# Mutating a minibinder against a Thermococcus DUF835 protein

The target is a DUF835 domain-containing protein from an unclassified Thermococcus, possibly a single domain of it.

Target sequence: MKIFTLGGASGIFLCDHLEKWELFLTLLNSRKGFVISREPLSFVKRRLGSKEVPVLWLTKVEGENSVHPSRLPYLLQTLVDFMRGEDAPKVVLLDGFEYLVLENGFKPVFKFLTSLKDYALLNNTIVLLPLSKKAFDEREYAMLSKEFPRARSRE

Starting minibinder sequence: NNSVNRDDPSRGRVRGNARRYRVEVVRAGRKVIRNIEVEGFLTVIVFDLRTPLAEFEVDIRQRGRTITITVEVTTTDGRTETATVTITVN

Predicted structure:
Amino acid sequence: MKIFTLGGASGIFLCDHLEKWELFLTLLNSRKGFVISREPLSFVKRRLGSKEVPVLWLTKVEGENSVHPSRLPYLLQTLVDFMRGEDAPKVVLLDGFEYLVLENGFKPVFKFLTSLKDYALLNNTIVLLPLSKKAFDEREYAMLSKEFPRARSRE
Amino acid sequence: NNSVNRDDPSRGRVRGNARRYRVEVVRAGRKVIRNIEVEGFLTVIVFDLRTPLAEFEVDIRQRGRTITITVEVTTTDGRTETATVTITVN
Repeated sequence: MKIFTLGGASGIFLCDHLEKWELFLTLLNSRKGFVISREPLSFVKRRLGSKEVPVLWLTKVEGENSVHPSRLPYLLQTLVDFMRGEDAPKVVLLDGFEYLVLENGFKPVFKFLTSLKDYALLNNTIVLLPLSKKAFDEREYAMLSKEFPRARSRE
Repeated sequence: NNSVNRDDPSRGRVRGNARRYRVEVVRAGRKVIRNIEVEGFLTVIVFDLRTPLAEFEVDIRQRGRTITITVEVTTTDGRTETATVTITVN
């Protein structure tokens, strides 16, 4: 038995890297999904099994199903197009946040997230944002915690 | 508005004094998933059941800022599982 509690029914929710796949796959059972992944597509497809979920690999390696971490406007448009596609509940796994911050700096990625949050709220979408608290200084983490609720899990 | 949605023939009820809730029951193989939305919070409870779900009961009780959600599921062979979640709202 597993229990997850989100501080809202749509928007952006912080979560632990260790729980990101279990939480995403659980929410996916009643939702359309999209994955932005720091791991290669083969690793992600193994996690998804037979489920048909769009995946983009966040990497500097050029490829058909990859996206460069500097391309925040493209990433935003891609996710917004997904959210607006069907009138159905949706879940996004937005992995690779620390990598996006490394490439773009904290402020541009935070602005990207606040824009993404608005679209998620409008389109019945849960965006999971896995992160490690240790990757951010105290001020950065305080900004994240104030803007985005944390998904909580137990058992 | 209160609602209960399900994708199986199980029988179920929602009890307690909470207002403005939504309960959705989703079956995914052996897993029965409860999506419970109350006071803007989403709680997701996953039961791994060996036999089909026959009955469920959800108690959503609010006392001050505390919401207690208790879910009991009963399978066709009479086995039960229970989960309790406490949420504090601001």

All structures and binding effects described here are computed, not measured.

## Gly40Val/Thr84Gln

Gly40Val/Thr84Gln sharply reduces predicted binding relative to the starting design, which remains the incumbent. In the starting design, the binder's loop residue Gly40 forms backbone hydrogen bonds with target Gly8 and Ala9, and the backbone of binder Thr84 bonds to target Arg154. The variant cannot be placed reliably on the target. Valine may resist a loop conformation that glycine adopts easily, but the two mutations are not separated.

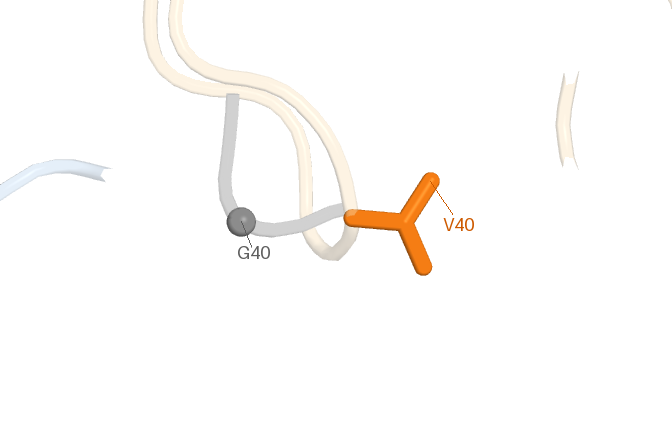
Gly40Val overlaid on the earlier pose, with the old side chain gray and the new one orange; target residues, blue in close-ups, are too distant to appear. Each close-up shows one of several predicted models, with close polar atoms joined by dashes; the description keeps to bonds found in a majority of the models.

## Ile45Arg/Val85Ala

The Ile45Arg/Val85Ala variant is predicted to bind far more weakly, with no dependable bound structure. In the incumbent, binder Ile45 lies against target Met1 and Ile3, and binder Val85, on another strand, also meets Ile3. Adding a charge while shortening a nonpolar side chain plausibly spoils this hydrophobic patch, though either mutation could dominate.

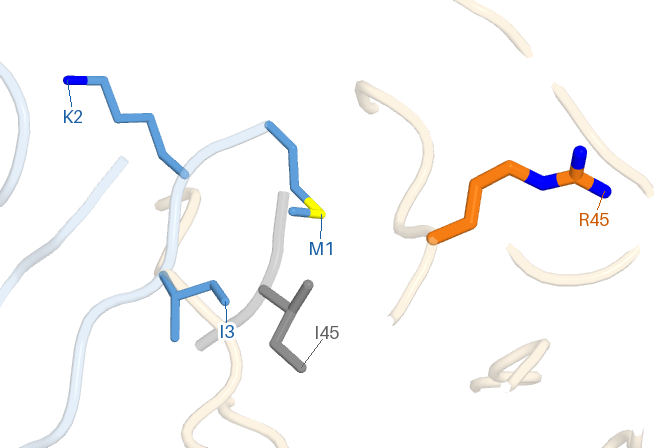
Ile45Arg overlaid on the earlier pose, beside target Met1, Lys2 and Ile3.

## Phe41Trp/Gln62Arg

Predicted binding is improved by Phe41Trp/Gln62Arg, and this variant becomes the incumbent. Binder position 41 begins the strand that pairs with the target. Phenylalanine there contacts only target Gly7, whereas tryptophan covers Thr5, Leu6 and Gly7. Glycine leaves its backbone exposed, offering a good surface for a broad, flat ring. Position 62 has no lasting target contact in either form, so tryptophan is the likelier contributor, although it is not tested alone.

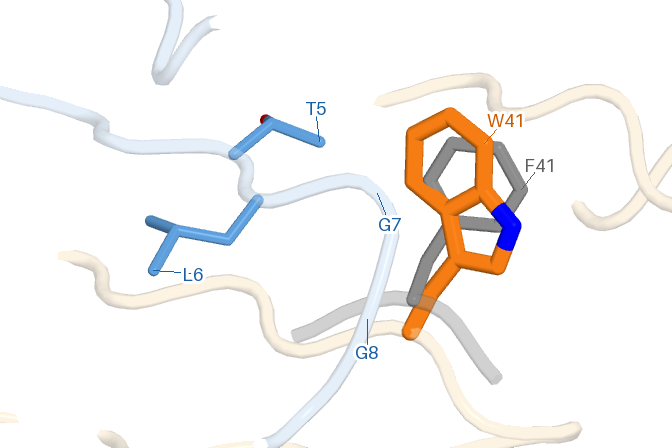
Phe41Trp with target Thr5, Leu6, Gly7 and Gly8.

## Ile45Glu

Ile45Glu alone causes a large drop in predicted binding and leaves the binder's placement uncertain. It swaps the hydrocarbon that meets target Met1 and Ile3 for a carboxylate, which is costly to remove from water. Together with the arginine variant, this suggests that the patch disfavors charge of either sign.

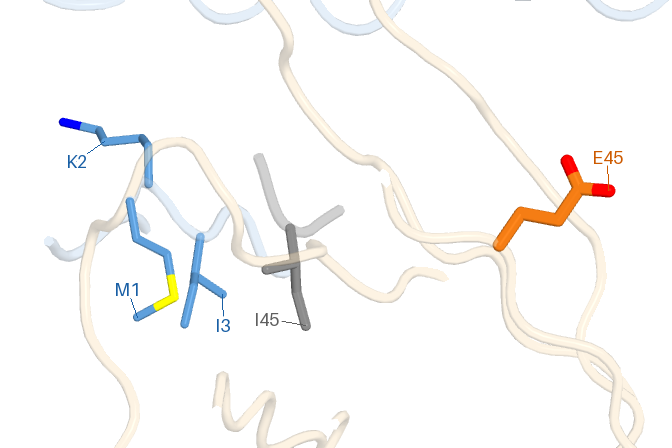
Ile45Glu overlaid on the earlier pose, near target Met1, Lys2 and Ile3.

## Ala28Ser

With Ala28Ser, predicted binding is greatly reduced. The binder's alanine, on a strand, only grazes Asn29 of the target helix, while serine hydrogen-bonds to it. Elsewhere, binder Trp41 loses target Thr5 and binder Ile45 loses target Met1. Those losses may outweigh the new bond, but the contacts do not explain why so small a substitution costs so much.

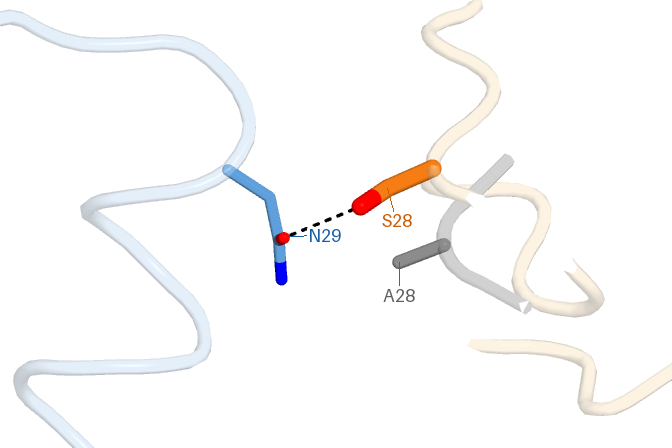
Ala28Ser beside target Asn29.

## Val26Ala/Phe47Met

Val26Ala/Phe47Met is predicted to bind much more weakly than the incumbent. Shortening binder Val26 nearly removes its contact with target Asn29. Binder Met47 still meets target Met1, but with a flexible chain in place of a ring. Binder Val44 gains a contact with target Thr26, which does not rescue the variant. Poorer packing at either mutated site could be responsible.

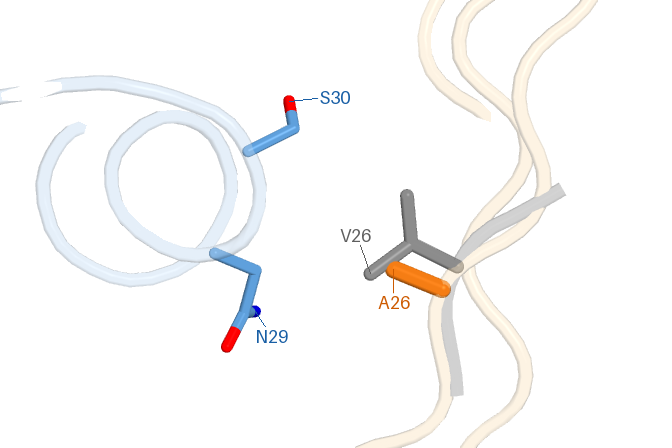
Val26Ala near target Asn29 and Ser30.

## Thr43Val

Thr43Val improves predicted binding and is carried forward. On the binder's pairing strand, threonine only brushes target Ile3, Phe4 and Thr5, whereas valine rests against Thr5. The mutation exchanges a hydroxyl for a methyl while keeping the branched shape that suits a strand. A fully nonpolar side chain probably fits this partly covered site better.

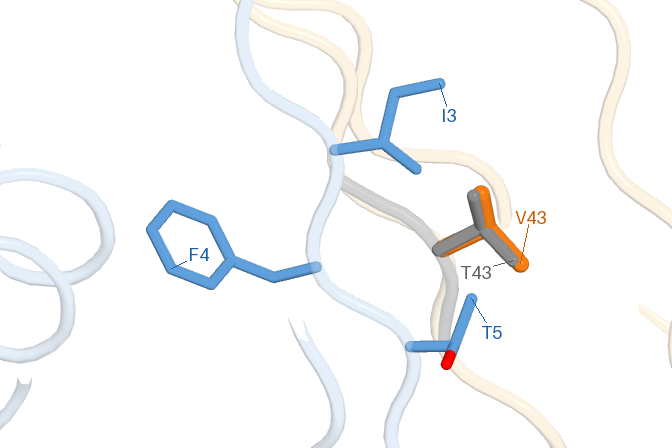
Thr43Val opposite target Ile3, Phe4 and Thr5.

## Arg6Ala/Asp7Pro

Predicted binding is essentially unchanged by Arg6Ala/Asp7Pro, so the incumbent stays. These binder positions, in the first strand and the following loop, make no persistent target contact before or after. Removing their charges appears to matter little to the interface.

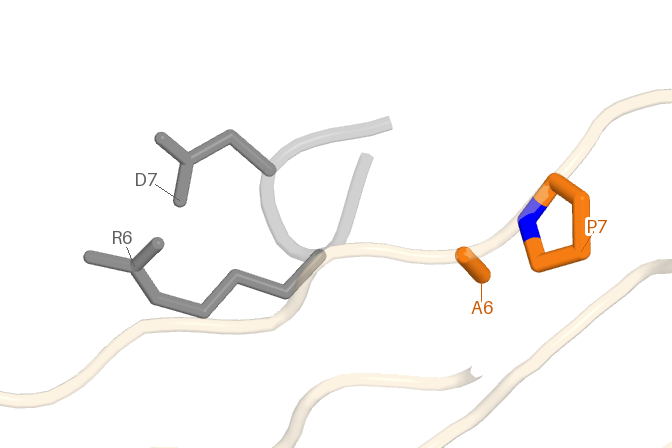
Arg6Ala/Asp7Pro, with the old binder overlaid on the new pose and no target residue in range.

## Ser3Arg/Ser10Gly

Ser3Arg/Ser10Gly leaves predicted binding about where it was and is not kept. Neither the new charge on the binder's first strand nor the more flexible loop residue engages the target consistently, and neither did the serines.

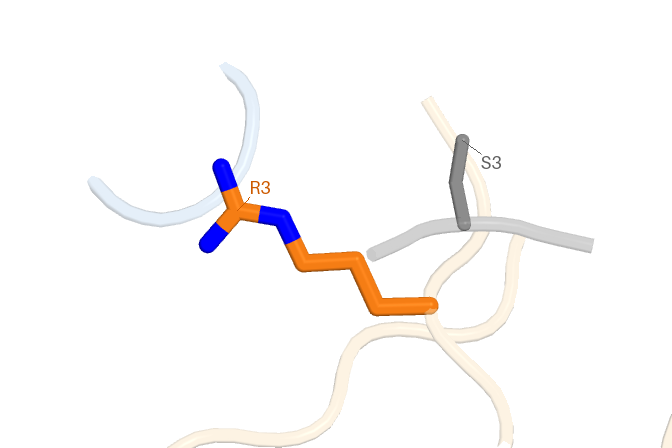
Ser3Arg, with no target residue close enough to show.

## Ser3Arg/Ile67Val

Pairing Ser3Arg with Ile67Val also has no clear effect on predicted binding. Binder Arg3 again finds no regular partner on the target. Binder strand position 67 has none either, and the loss of one carbon there seems tolerated.

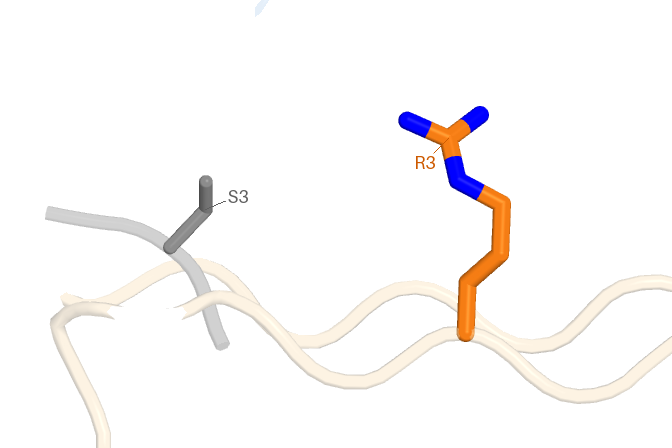
Ser3Arg, with the old binder overlaid on the new pose and no target residue nearby.

## Thr84Arg

Thr84Arg is predicted to bind about as tightly as the incumbent, which is retained. The hydrogen bond to target Arg154 survives because it comes from the binder's backbone. Tolerance of such a different side chain makes Gly40Val the stronger suspect in Gly40Val/Thr84Gln, though glutamine itself is not tested alone.

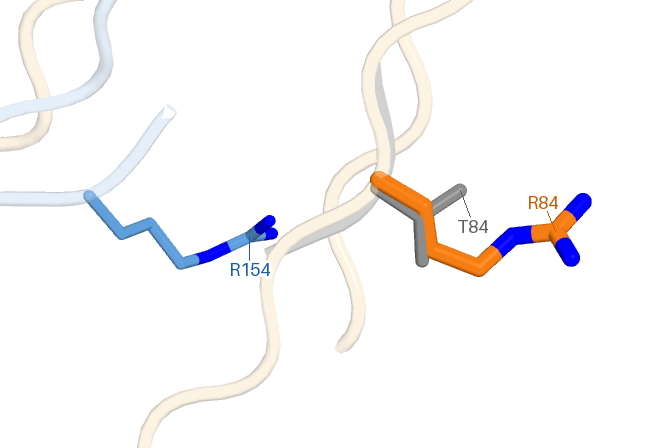
Thr84Arg beside target Arg154.

## Gly16Ser/Tyr21Met

For Gly16Ser/Tyr21Met, predicted binding is effectively unchanged, and neither mutation is adopted. Both binder strand positions lack sustained target contacts. Binder Trp41 loses its contact with target Thr5 without evident cost, so that loss alone is unlikely to explain the Ala28Ser result.

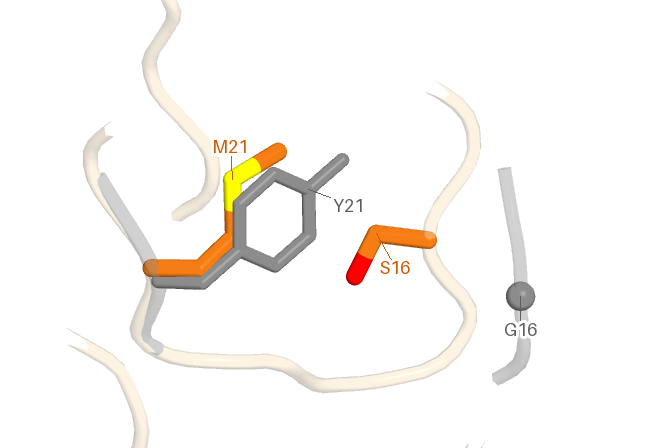
Gly16Ser/Tyr21Met, with no target residue near enough to draw.

## Leu42Ile/Ile45Phe

Leu42Ile/Ile45Phe reduces predicted binding. Binder position 42 keeps its backbone bond to target Leu6, but its side chain moves from Leu6 to Ala9 and Ile126. Binder Phe45 touches only target Ile3, where isoleucine also reached Met1.

Salt bridges appear from binder Lys31 to target Glu22 and from binder Glu37 to target Arg31. Binder Val44 gains target Thr26, while binder Ile33 loses target Asn29. The additions do not compensate, which suggests that side-chain shape along the pairing strand matters as well as hydrophobicity. Neither mutation can be singled out.

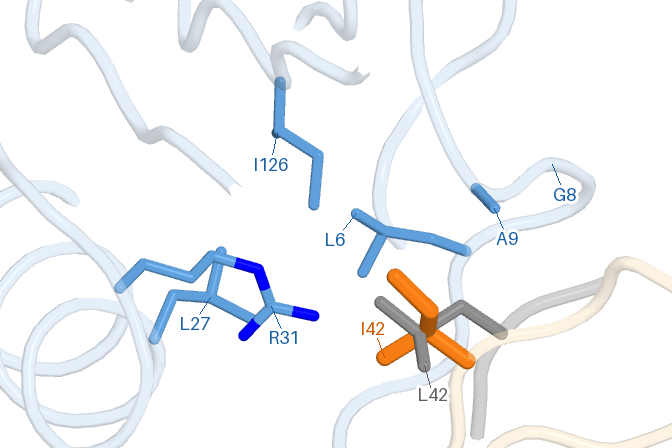
Leu42Ile among target Leu6, Gly8, Ala9, Leu27, Arg31 and Ile126.

## Gly16Ser/Glu24Thr

The Gly16Ser/Glu24Thr variant is predicted to bind more tightly and takes over as incumbent. Binder Glu24 only skims target Ser30, and neither Thr24 nor Ser16 holds a target contact. Binder Asn35 switches its hydrogen bond from target Ser30 to Arg31. Threonine may help by favoring the strand or by removing a charge from the interface edge. Gly16Ser brought no gain alongside Tyr21Met, which points toward Glu24Thr without isolating it.

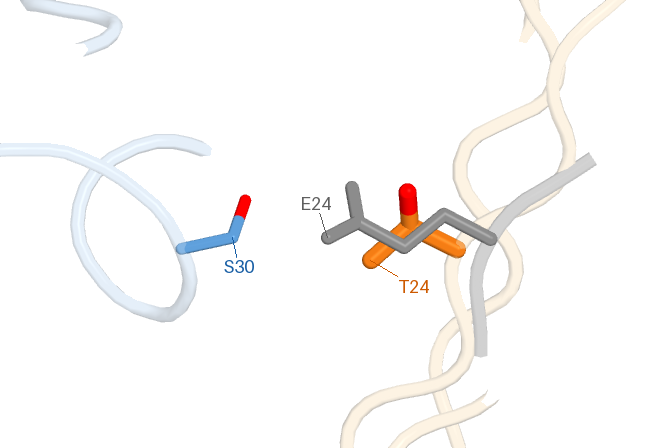
Glu24Thr near target Ser30.

## Ser10Gly/Arg34Phe

Predicted binding is improved with Ser10Gly/Arg34Phe, and both mutations enter the incumbent. Neither the binder's loop position 10 nor its strand position 34 contacts the target steadily, before or after, so the contacts leave this gain unexplained. An indirect effect on the binder's fold is possible.

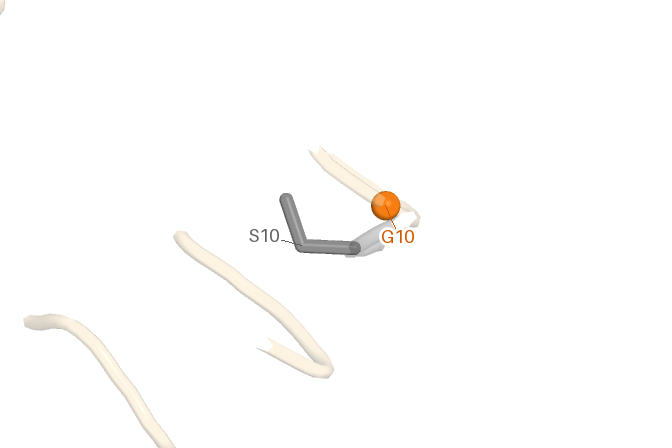
Ser10Gly, with no target residue within drawing distance.

## Ala28Ser

On the present incumbent, Ala28Ser leaves predicted binding roughly unchanged and is not kept. The binder's serine again turns a glancing contact with target Asn29 into a hydrogen bond, this time with no losses elsewhere. The earlier penalty therefore seems to depend on the surrounding sequence. In neither background does the bond bring a gain, perhaps because it merely replaces bonds to water.

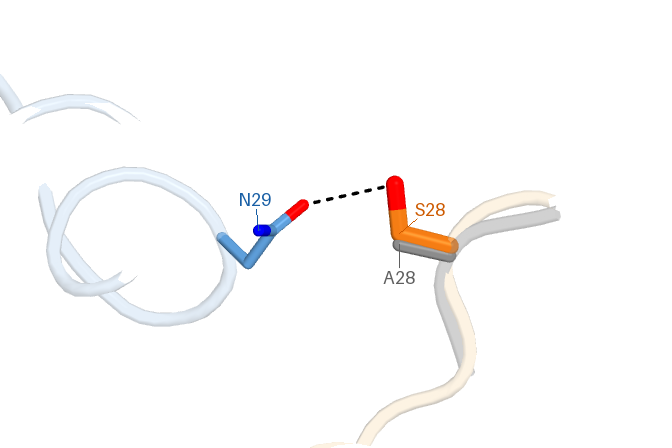
Ala28Ser next to target Asn29.

## Glu37Leu/Phe47Tyr

Glu37Leu/Phe47Tyr makes no appreciable difference to predicted binding, and the incumbent stands. Binder Leu37 meets target Ala9 as glutamate did, suggesting that this contact needs no charge. Binder Tyr47 preserves an aromatic ring against target Met1.

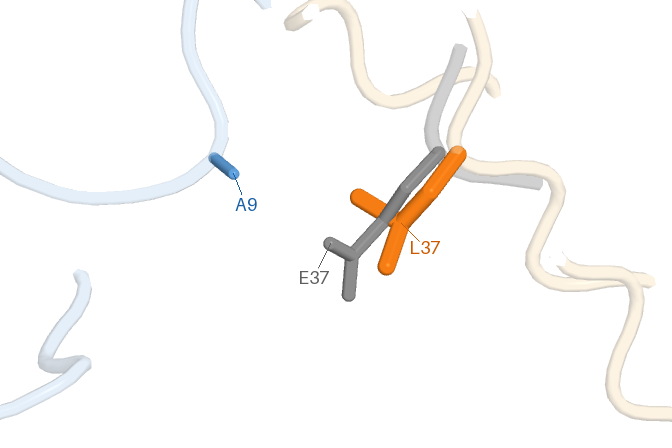
Glu37Leu beside target Ala9.

## Ile33Tyr/Val44Ile

Predicted binding stays about level with Ile33Tyr/Val44Ile, which is not adopted. Binder Tyr33 keeps isoleucine's contacts with target Thr26 and Asn29. Binder Ile44 retains the backbone bond to target Phe4, but its side chain shifts from Phe4 to Thr26 and Leu27, while binder Val46 picks up Phe4. Binder Asn35 trades target Arg31 for Asn29, and binder Val26 loses Asn29. The larger side chains seem to redistribute contacts without net benefit.

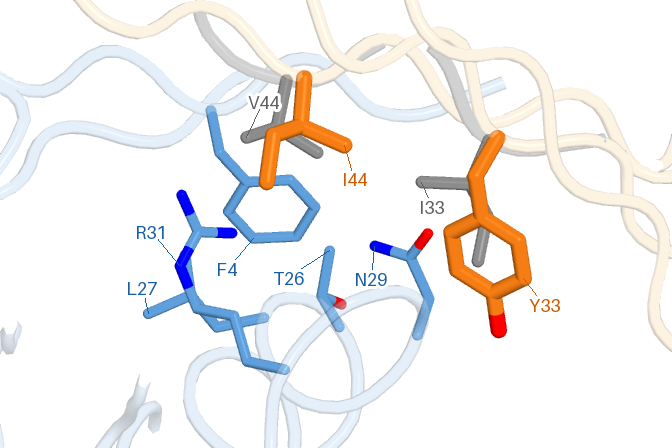
Ile33Tyr/Val44Ile with target Phe4, Thr26, Leu27, Asn29 and Arg31.

## The final design and the target's preferences

The best design carries Ser10Gly/Gly16Ser/Glu24Thr/Arg34Phe/Phe41Trp/Thr43Val/Gln62Arg. It is predicted to bind much more tightly than the starting design, with a confidently modelled interface.

Final minibinder sequence: NNSVNRDDPGRGRVRSNARRYRVTVVRAGRKVIFNIEVEGWLVVIVFDLRTPLAEFEVDIRRRGRTITITVEVTTTDGRTETATVTITVN

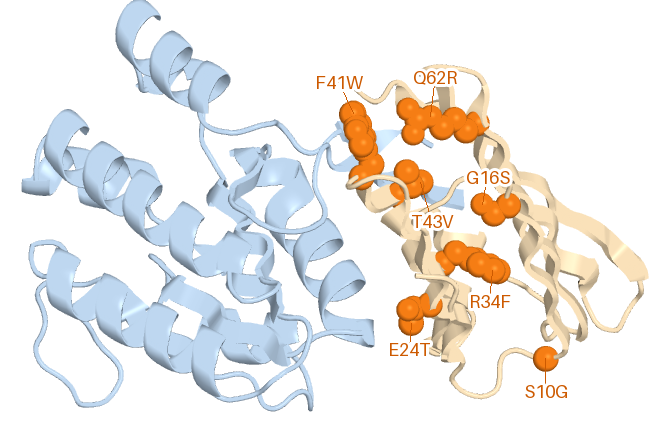
The final complex, with the target pale blue, the binder pale orange and the side chains that differ from the start as orange spheres.

The predictions favor a binder that pairs a strand with the target's N-terminal strand. Binder Leu42, Val44 and Val46 form backbone bonds to target Leu6, Phe4 and Lys2, and binder Gly40 continues the pairing to Ala9.

Along this strand, the favored side chains are a broad aromatic at 41 over target Thr5 to Gly7, leucine at 42, valine at 43, and valine or isoleucine at 44. Target Ile3 is covered by binder Ile45 and Val85, and target Met1 by binder Ala83 and an aromatic at 47. Against the target helix, binder Val26 and Ile33 supply nonpolar contact around Asn29, while binder Asn35 bonds to Ser30 and Arg31. Binder positions 37 and 84 appear more permissive.

The clearest thing to avoid is charge at binder position 45. Replacing Gly40, shrinking Val26 or Val85, putting methionine at 47, and reshaping positions 42 and 45 are also disfavored, though only on evidence from paired mutations. Extra hydrogen bonds or salt bridges to the target's helical face do not reliably improve predicted binding, so the predictions favor preserving the strand pairing and its close nonpolar packing first.